# Designing a minibinder against a lipocalin-like protein

The target is a lipocalin-like domain-containing protein from Hoylesella buccalis.

Target sequence: MTSCGDDDSVEDISFVKGELYQTTWSGQQVYYDNQGNVKAVEHFYLEFQKEPTAYYIQTDEEDIQRKSFTYKIEGKMLYAVDGVIFGHWTILEKTKNKMTMQAFKPKKCLVVLNRIS

Starting minibinder sequence: DPDIDFYVRFLESQLRRYGEYYSEEERRLLRRAIELAKRGDPEGLREVFEEIRGVDSEYFKDAVLSVLAEVEEAIARLNQ

The predicted pose of the binder on its target:
Amino acid sequence: MTSCGDDDSVEDISFVKGELYQTTWSGQQVYYDNQGNVKAVEHFYLEFQKEPTAYYIQTDEEDIQRKSFTYKIEGKMLYAVDGVIFGHWTILEKTKNKMTMQAFKPKKCLVVLNRIS
Amino acid sequence: DPDIDFYVRFLESQLRRYGEYYSEEERRLLRRAIELAKRGDPEGLREVFEEIRGVDSEYFKDAVLSVLAEVEEAIARLNQ
């Protein structure tokens, strides 16, 4: 019989309470047009503090803007209010150092996060 | 309750940010859902949840139904 060391995809894909506390992530959000082509890509950083406090950090060449938002994790969902990252983000992929999330705003948006610390 | 308060703020923000993309009936349902969530009325929320599930707009349903489920769960936790 075959043996498969395959444990991807199976789907303990849920948040654990507290897991985001004191983590920082490099992120990008991909926006699509009505034809399904990439319209824009937005780069940013997320810094999570103790629930419900987080920060959205965006740099351009000369400035760093750090703006607070409010978040809550529950099961497969990250809910964010009070900021640019507003949405009901469903976790699609989660490893120690990577998260991919999806929301509809109103069209589909994907956010990919790579852990920095 | 802070959990219910959080989700109510979420729904209010959804309506404010994206209400222009919704029909009048969808906005009415969302406003009713917000009111019921503020009151903590689980029977009313179940009713409006089913009305929203019958709406012919996946964008509206995707944005709202998961949050309403979270509100129902939060109310249930308060009543334990």

Every structure and outcome here comes from a prediction, and no binding was measured.

## Trial 1: Ser13Asp and Ser66Ala

With Ser13Asp and Ser66Ala, the binder ranks about the same, so the starting design stays the running best. Ser13, in the binder's helix 1, rests against the target's loop residue Phe86. Aspartate keeps that contact but brings a negative charge near the target's Asp82. Position 66, in helix 4, only grazes the target as either serine or alanine. Nearby, the binder's Ala63 settles against the target's His88, while Asp62 loses its backbone hydrogen bond to that residue. These small changes may offset one another.

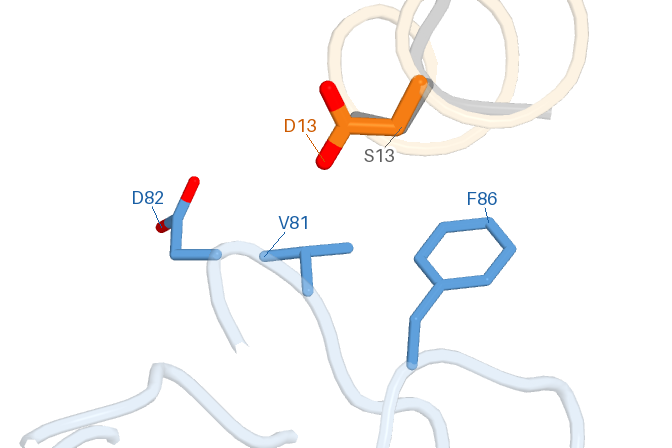
Ser13Asp is shown beside the target's Val81, Asp82 and Phe86, with the old side chain gray, the new one orange and target residues blue. Here and below, any dashes link polar atoms that lie close in one sampled model; some don't hold up in repeat predictions, and the text doesn't count them.

## Trial 2: Arg9Tyr and Glu70Asn

The pair Arg9Tyr and Glu70Asn ranks worse and is dropped. Arg9, in helix 1, lies against the target's Val81 and forms a salt bridge with Asp82. Tyrosine touches both but offers Asp82 a neutral hydrogen bond instead. In helix 4, Asn70 keeps the hydrogen bond to the target's Tyr79 and removes a like-charge pairing with Glu74, yet gives up the glutamate's packing against both. Relieving a repulsion evidently does not guarantee a net gain.

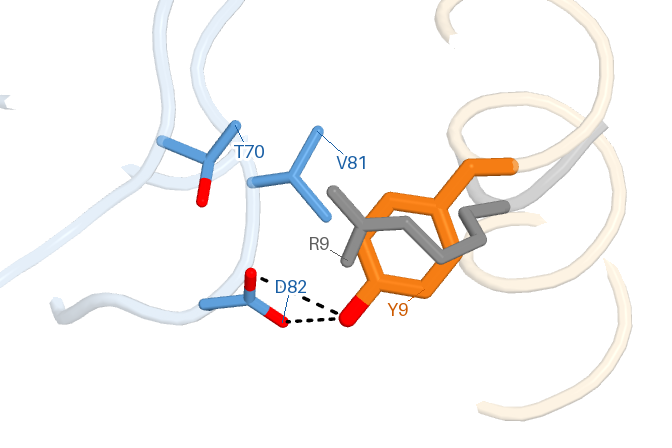
Arg9Tyr is drawn with the target's Thr70, Val81 and Asp82.

## Trial 3: Phe10Tyr and Ser13Met

Together, Phe10Tyr and Ser13Met are predicted to destabilize the complex greatly, and neither is kept. The variant cannot be placed reliably, so only the old contacts offer clues. The binder's Phe10 nestles among the target's Tyr79, Val81, Phe86, Gly87 and His88. An added hydroxyl could be hard to accommodate there, or the longer Met13 could crowd the loop around Phe86.

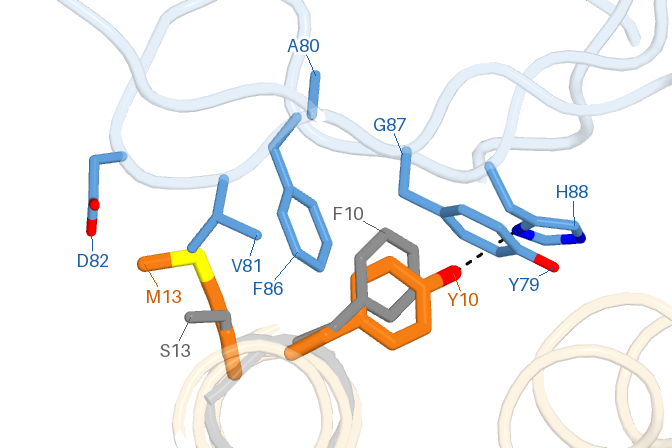
Phe10Tyr and Ser13Met appear with the target's Tyr79 to Asp82 and Phe86 to His88.

## Trial 4: Arg17Ser and Ser66Leu

Arg17Ser with Ser66Leu ranks worse than the running best. From helix 1, Arg17 reaches out to hydrogen-bond with the backbone of the target's Gly83 and to lie against Phe86. The short serine makes no lasting contact. Leu66 gains a hydrophobic contact with the target's Met77, but the binder's Tyr59 leaves the target's Phe104. Losing the arginine's reach plausibly costs more than the leucine supplies.

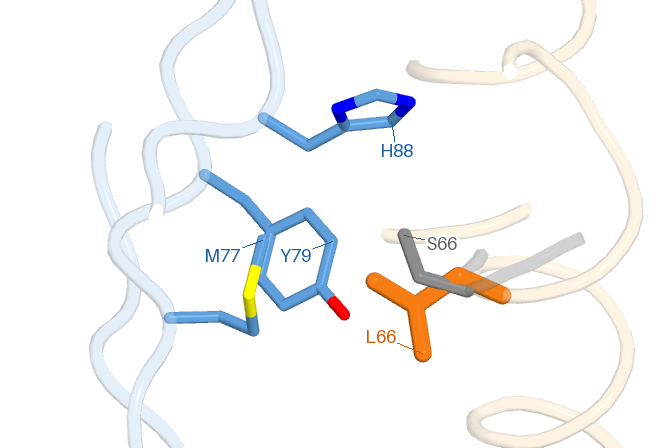
Ser66Leu is shown near the target's Met77, Tyr79 and His88.

## Trial 5: Tyr7Lys, Arg9Lys and Ser66Phe

Combining Tyr7Lys, Arg9Lys and Ser66Phe is predicted to destabilize the complex, and the set is discarded. Tyr7, in helix 1, covers the target's strand residues Lys72 and Tyr79. Lysine keeps the Tyr79 contact and forms a salt bridge with Glu74, but leaves Lys72. Lys9 conserves the arginine's charge, yet loses the bridge to Asp82 and only brushes Val81.

Phe66 meets the target's Met77 and His88, and the binder's Val67 also reaches His88. However, the binder's Phe6 parts from the target's Thr70, Tyr59 parts from Phe104 and Pro106, and Asp3 approaches the like-charged Glu74. The new contacts seem to come at the expense of the wider fit.

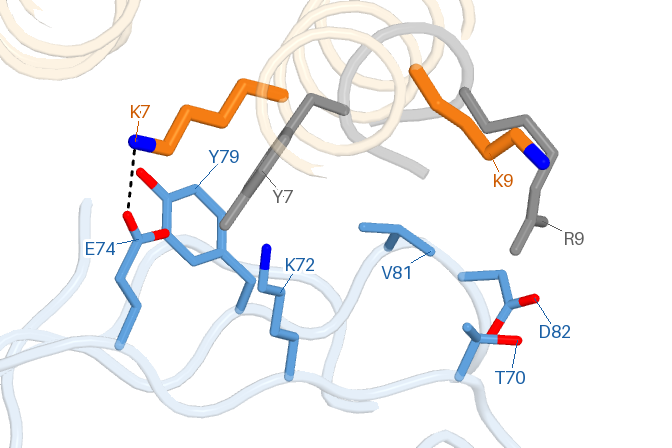
Tyr7Lys and Arg9Lys are drawn with the target's Thr70, Lys72, Glu74, Tyr79, Val81 and Asp82.

## Trial 6: Arg9Val and Ala63Asn

The variant carrying Arg9Val and Ala63Asn ranks far worse, and its position on the target is uncertain. Valine cannot reproduce Arg9's interaction with the target's Asp82, and its branched shape is poorly suited to a helix. Ala63, in helix 4, lightly touches the target's His88, where asparagine would add a polar group needing partners. Either mutation could be responsible.

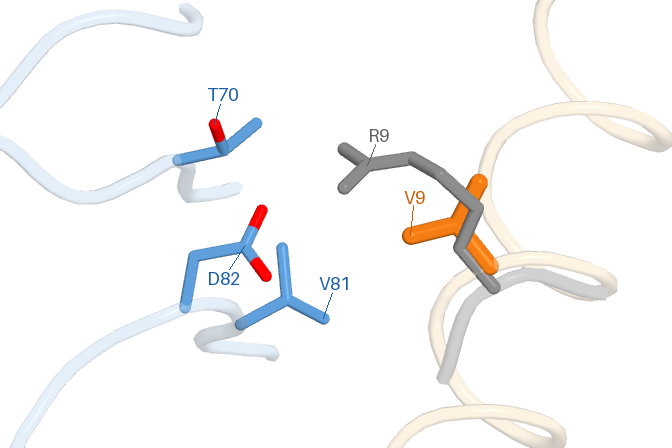
Arg9Val appears beside the target's Thr70, Val81 and Asp82.

## Trial 7: Tyr7Met, Gln14Ala and Arg77Glu

Tyr7Met, Gln14Ala and Arg77Glu are predicted to destabilize the complex severely, leaving no dependable binding mode. Methionine lacks the flat ring that Tyr7 lays against the target's Lys72 and Tyr79. Alanine shortens a helix 1 side chain that touches the target's Phe86. In helix 4, Arg77 just reaches the target's Glu74, so reversing its charge could add repulsion. The three effects cannot be separated.

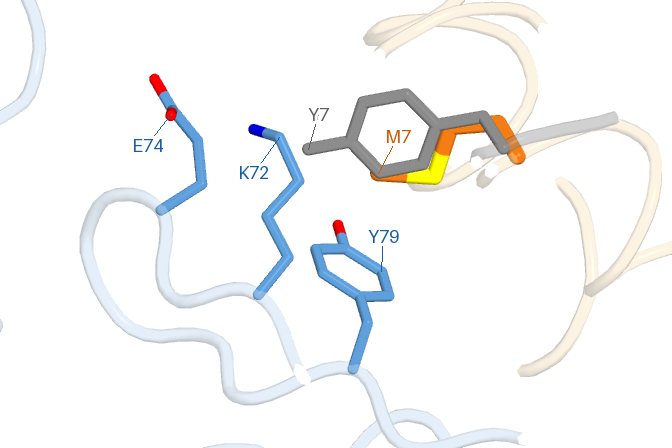
Tyr7Met is shown with the target's Lys72, Glu74 and Tyr79.

## Trial 8: Phe10Ile, Tyr21Lys and Tyr59Gln

Introducing Phe10Ile, Tyr21Lys and Tyr59Gln yields a design that ranks far worse and has no trustworthy placement. Isoleucine is hydrophobic, but may not span the surface that Phe10 covers from the target's Tyr79 to His88. The other mutations put flexible polar chains where Tyr21 meets the target's Pro106 and Tyr59 meets Phe104, Pro106 and Lys107. Aromatic packing is thus removed from two regions at once.

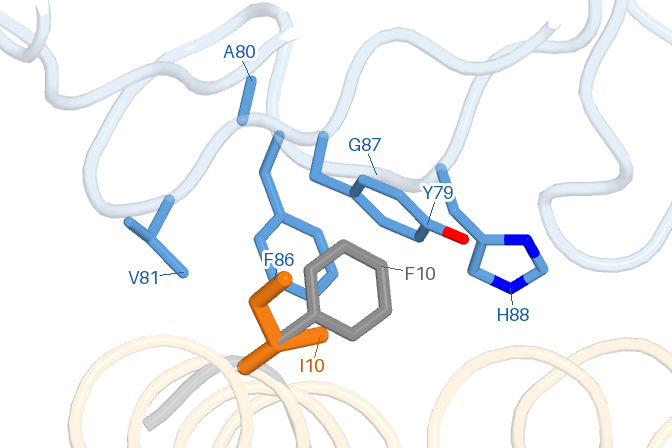
Phe10Ile is drawn among the target's Tyr79 to Val81 and Phe86 to His88.

## Trial 9: Tyr18Gly, Tyr21Ala and Tyr59Leu

With Tyr18Gly, Tyr21Ala and Tyr59Leu, the design ranks worse, and the starting sequence remains the running best. In helix 1, Tyr18 touches the target's Phe86, Lys105 and Pro106, while Tyr21 also touches Pro106. Neither replacement holds a contact, and Leu59 only skims Lys105 and Pro106. The binder's Phe6 also loses the target's Val81, and Phe10 and Ser13 lose Phe86. Too little side chain may remain to hold the loops, and glycine can also loosen a helix.

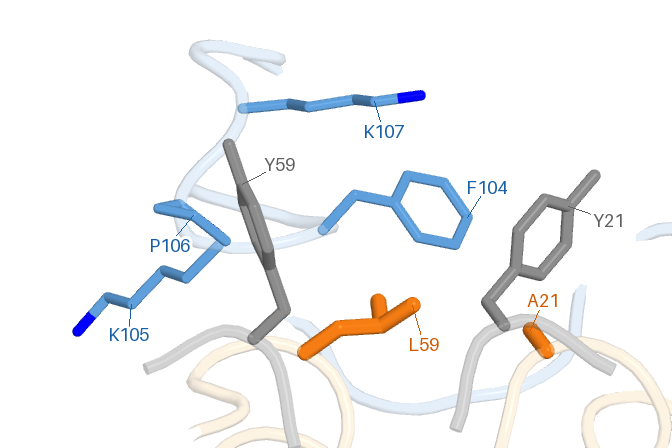
Tyr59Leu and Tyr21Ala appear with the target's Phe104, Lys105, Pro106 and Lys107.

## Trial 10: Tyr18Leu, Tyr59Phe and Ala63Leu

Tyr18Leu, Tyr59Phe and Ala63Leu are predicted to stabilize the complex, and all three enter the new running best. Leu18 keeps the contact with the target's Phe86, and Phe59 keeps the one with Phe104, although each touches less than its tyrosine did. Leu63 turns alanine's light touch on the target's His88 into real packing.

Phe6, Phe10 and Ser13 of the binder lose the same contacts as in trial 9, so those losses need not be harmful. A better nonpolar fit against His88 is a plausible source of the gain, but no variant tests Leu63 alone.

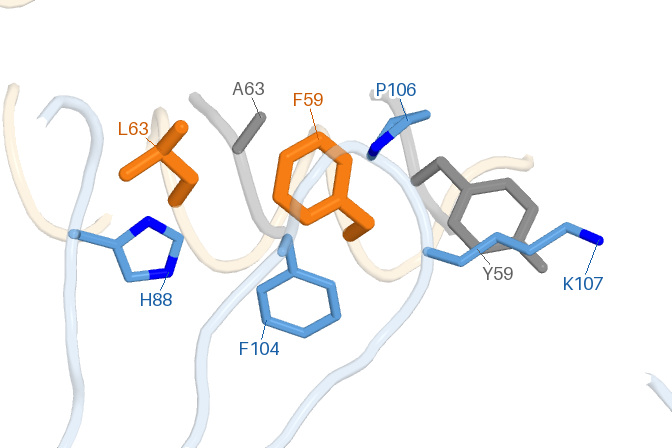
Tyr59Phe and Ala63Leu are shown with the target's His88, Phe104, Pro106 and Lys107.

## Trial 11: Phe10Lys and Val67Asn

Made on the new running best, Phe10Lys and Val67Asn rank far worse, with no reliable structure for the complex. Phe10 now touches the target's Tyr79, Val81, Gly87 and His88, and Val67 meets Tyr79 from helix 4. Putting a charge and an amide in their place probably spoils the hydrophobic cover that the two helices give Tyr79.

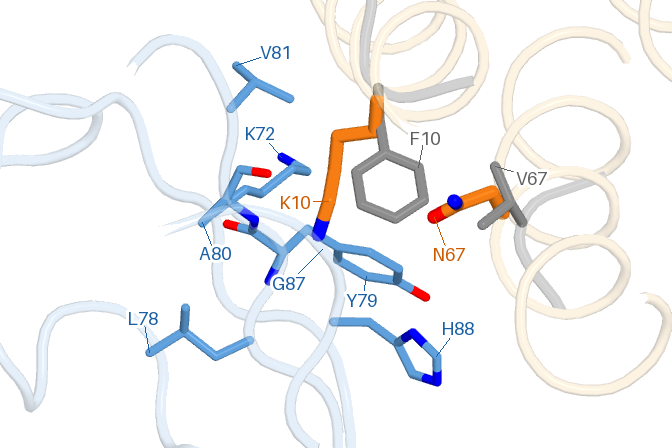
Phe10Lys and Val67Asn, laid onto the earlier design's pose, are drawn with the target's Lys72, Leu78 to Val81, Gly87 and His88.

## Trial 12: Phe6Asp and Phe10Glu

A large destabilization is predicted for Phe6Asp with Phe10Glu, and where the binder sits becomes unclear. Phe6, one helical turn from Phe10, lies across the target's Tyr71, Lys72 and Tyr79. An acid might in principle pair with Lys72, but burying two carboxylates in place of these rings would carry a steep cost in lost hydration.

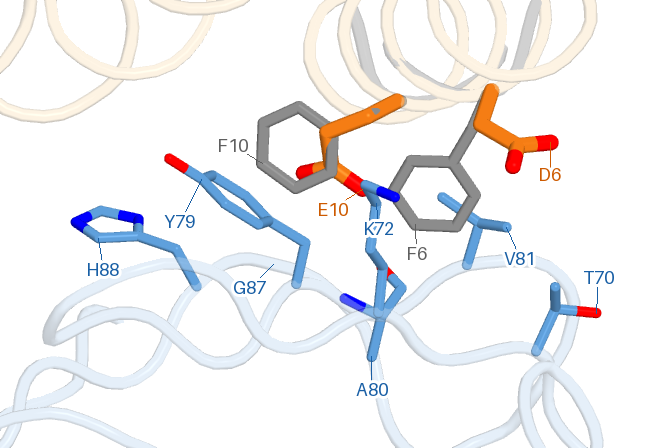
Phe10Glu and Phe6Asp are overlaid on the earlier design's pose near the target's Thr70, Lys72, Tyr79 to Val81, Gly87 and His88.

## Trial 13: Phe10Met, Ser13Arg and Leu63Tyr

The combination of Phe10Met, Ser13Arg and Leu63Tyr ranks far worse and cannot be positioned with confidence. Methionine keeps position 10 hydrophobic but lacks a rigid ring. Arginine adds bulk where Ser13 now touches the target's Val81, as does tyrosine where Leu63 meets His88. Crowding is possible, although the setback shared by every Phe10 replacement suggests that the phenyl ring itself matters.

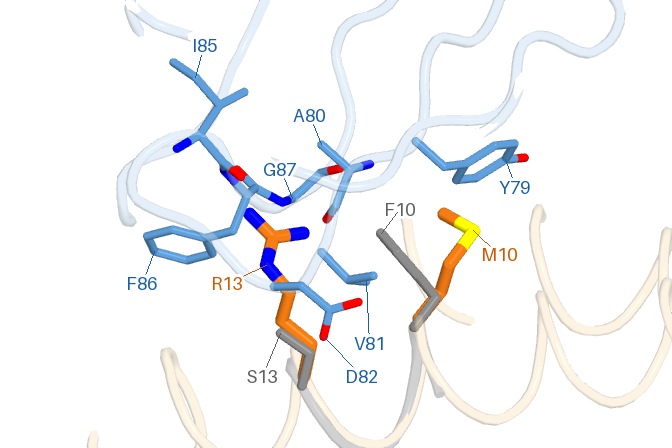
Phe10Met and Ser13Arg are laid onto the earlier design's pose beside the target's Tyr79 to Asp82 and Ile85 to Gly87.

## Trial 14: Arg17Val, Leu18Phe and Tyr21Lys

Arg17Val, Leu18Phe and Tyr21Lys are predicted to destabilize the complex sharply, and no clear arrangement emerges. Valine cannot donate Arg17's side-chain hydrogen bond to the target's Gly83 backbone, and lysine removes the ring that meets Pro106. Phe18 changes the shape presented to the target's Phe86, though the starting design accommodates a ring there. That makes positions 17 and 21 the likelier culprits.

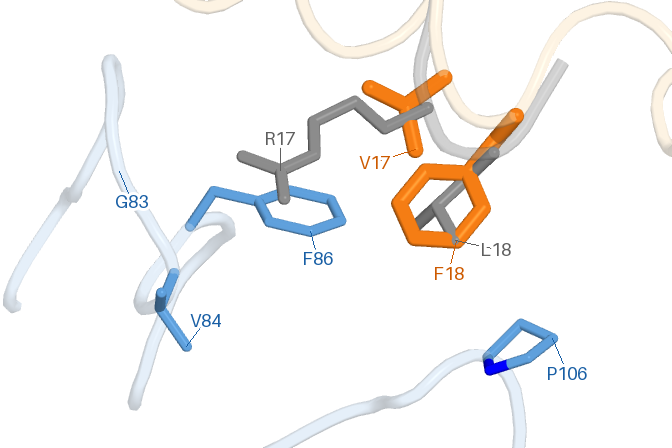
Leu18Phe and Arg17Val appear with the target's Gly83, Val84, Phe86 and Pro106.

## Trial 15: Arg9Phe and Leu63Val

With Arg9Phe and Leu63Val, the binder ranks worse and adopts a different pose. Position 9 gives up its salt bridge with the target's Asp82, and the new ring lies against the target's Tyr56, Gln58, Gln65 and Lys67. Val63 touches the target's Pro106 instead of His88. An exposed aromatic group may invite another binding mode, while the shorter valine may secure the original one less well.

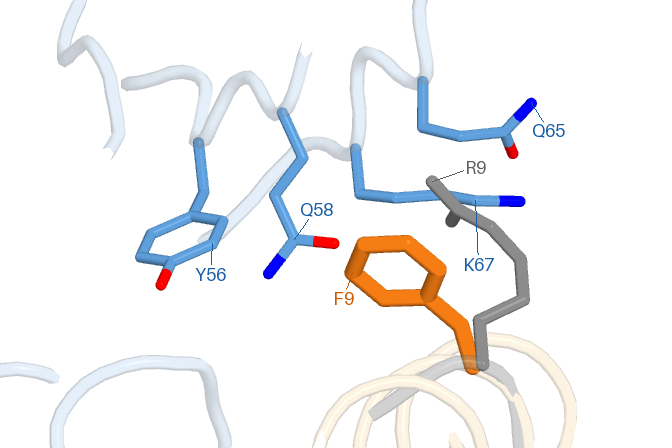
Arg9Phe is shown by the target's Tyr56, Gln58, Gln65 and Lys67, with the old binder laid onto the new pose.

## Trial 16: Tyr7Leu and Arg9Ser

Pairing Tyr7Leu with Arg9Ser gives a variant that ranks far worse and has no well-defined place on the target. Leucine removes the ring beside the target's Lys72 and Tyr79, and serine is probably too short to reach the Asp82 loop. Lysine, methionine and leucine at position 7 all occur in poorer designs, which suggests a preference for tyrosine.

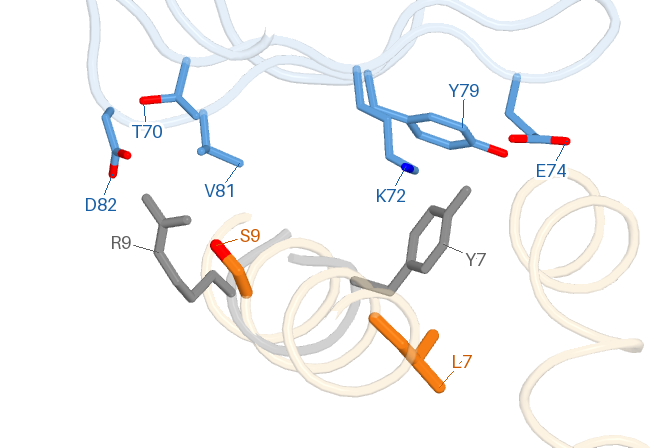
Tyr7Leu and Arg9Ser, overlaid on the earlier design's pose, are drawn with the target's Thr70, Lys72, Glu74, Tyr79, Val81 and Asp82.

## Trial 17: Arg9Gln and Phe59Ala

Arg9Gln and Phe59Ala are predicted to stabilize the complex greatly, and both join the running best. Gln9 trades the salt bridge with the target's Asp82 for packing against Val81. Ala59 only brushes the target's Phe104 and Pro106, whereas phenylalanine rested on Phe104. Elsewhere, the binder's Phe6 regains the target's Val81 and Phe10 reaches Ala80. Arg17 comes against Asp82 and releases its hydrogen bond to Gly83.

Neither the salt bridge nor the ring at position 59 is therefore essential. The smaller side chains may let helix 1 settle more closely on the target, but the contacts do not fully explain so large a gain, and neither mutation can be credited alone.

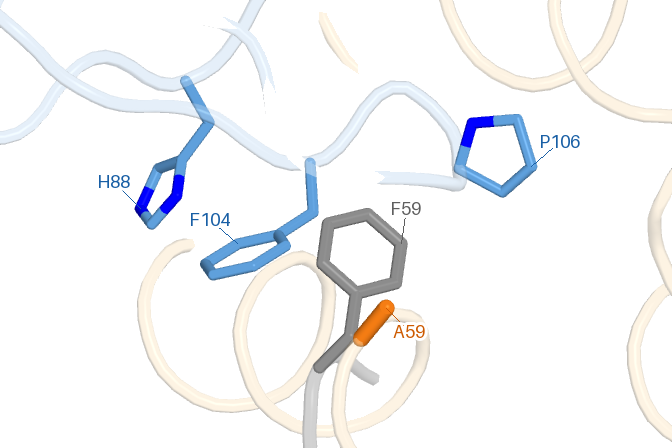
Phe59Ala is shown with the target's His88, Phe104 and Pro106.

## The final design

The best design overall comes from trial 17. It differs from the start by Arg9Gln, Tyr18Leu, Tyr59Ala and Ala63Leu, ranks far better, and has a confidently predicted interface.

Final sequence: DPDIDFYVQFLESQLRRLGEYYSEEERRLLRRAIELAKRGDPEGLREVFEEIRGVDSEAFKDLVLSVLAEVEEAIARLNQ

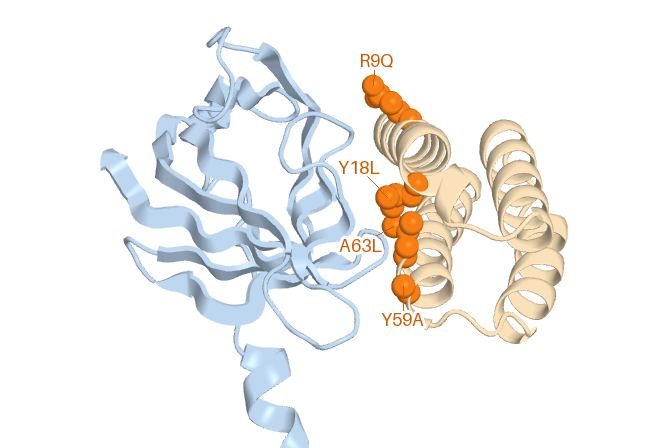
The whole final complex shows the target in pale blue and the binder in pale orange, with side chains that differ from the start as orange spheres.

## What this target wants from a binder

The predictions favor aromatic side chains at binder positions 6, 7 and 10, covering the target's strands around Lys72, Tyr79 and His88. Phe10 has the strongest support, although every replacement came with other mutations. From helix 4, the nonpolar Leu63 and Val67 extend this cover over His88 and Tyr79. At the edge, the binder's Asp3 forms a salt bridge with Lys72.

Along the target's loops, the favored design has Gln9 against Val81, with Ser13 and Gln14 hydrogen-bonding to that residue's backbone. The long Arg17 and hydrophobic Leu18 meet Phe86, and the ring of Tyr21 meets Pro106. Position 59 can be as small as alanine.

The predictions disfavor sets of mutations that put charged or polar groups in the hydrophobic center, shorten Arg17, remove Tyr21's ring, or add bulk at positions 13 or 66. A new salt bridge or a relieved repulsion is not enough in itself, and the favored design still holds Glu70 near the target's Glu74.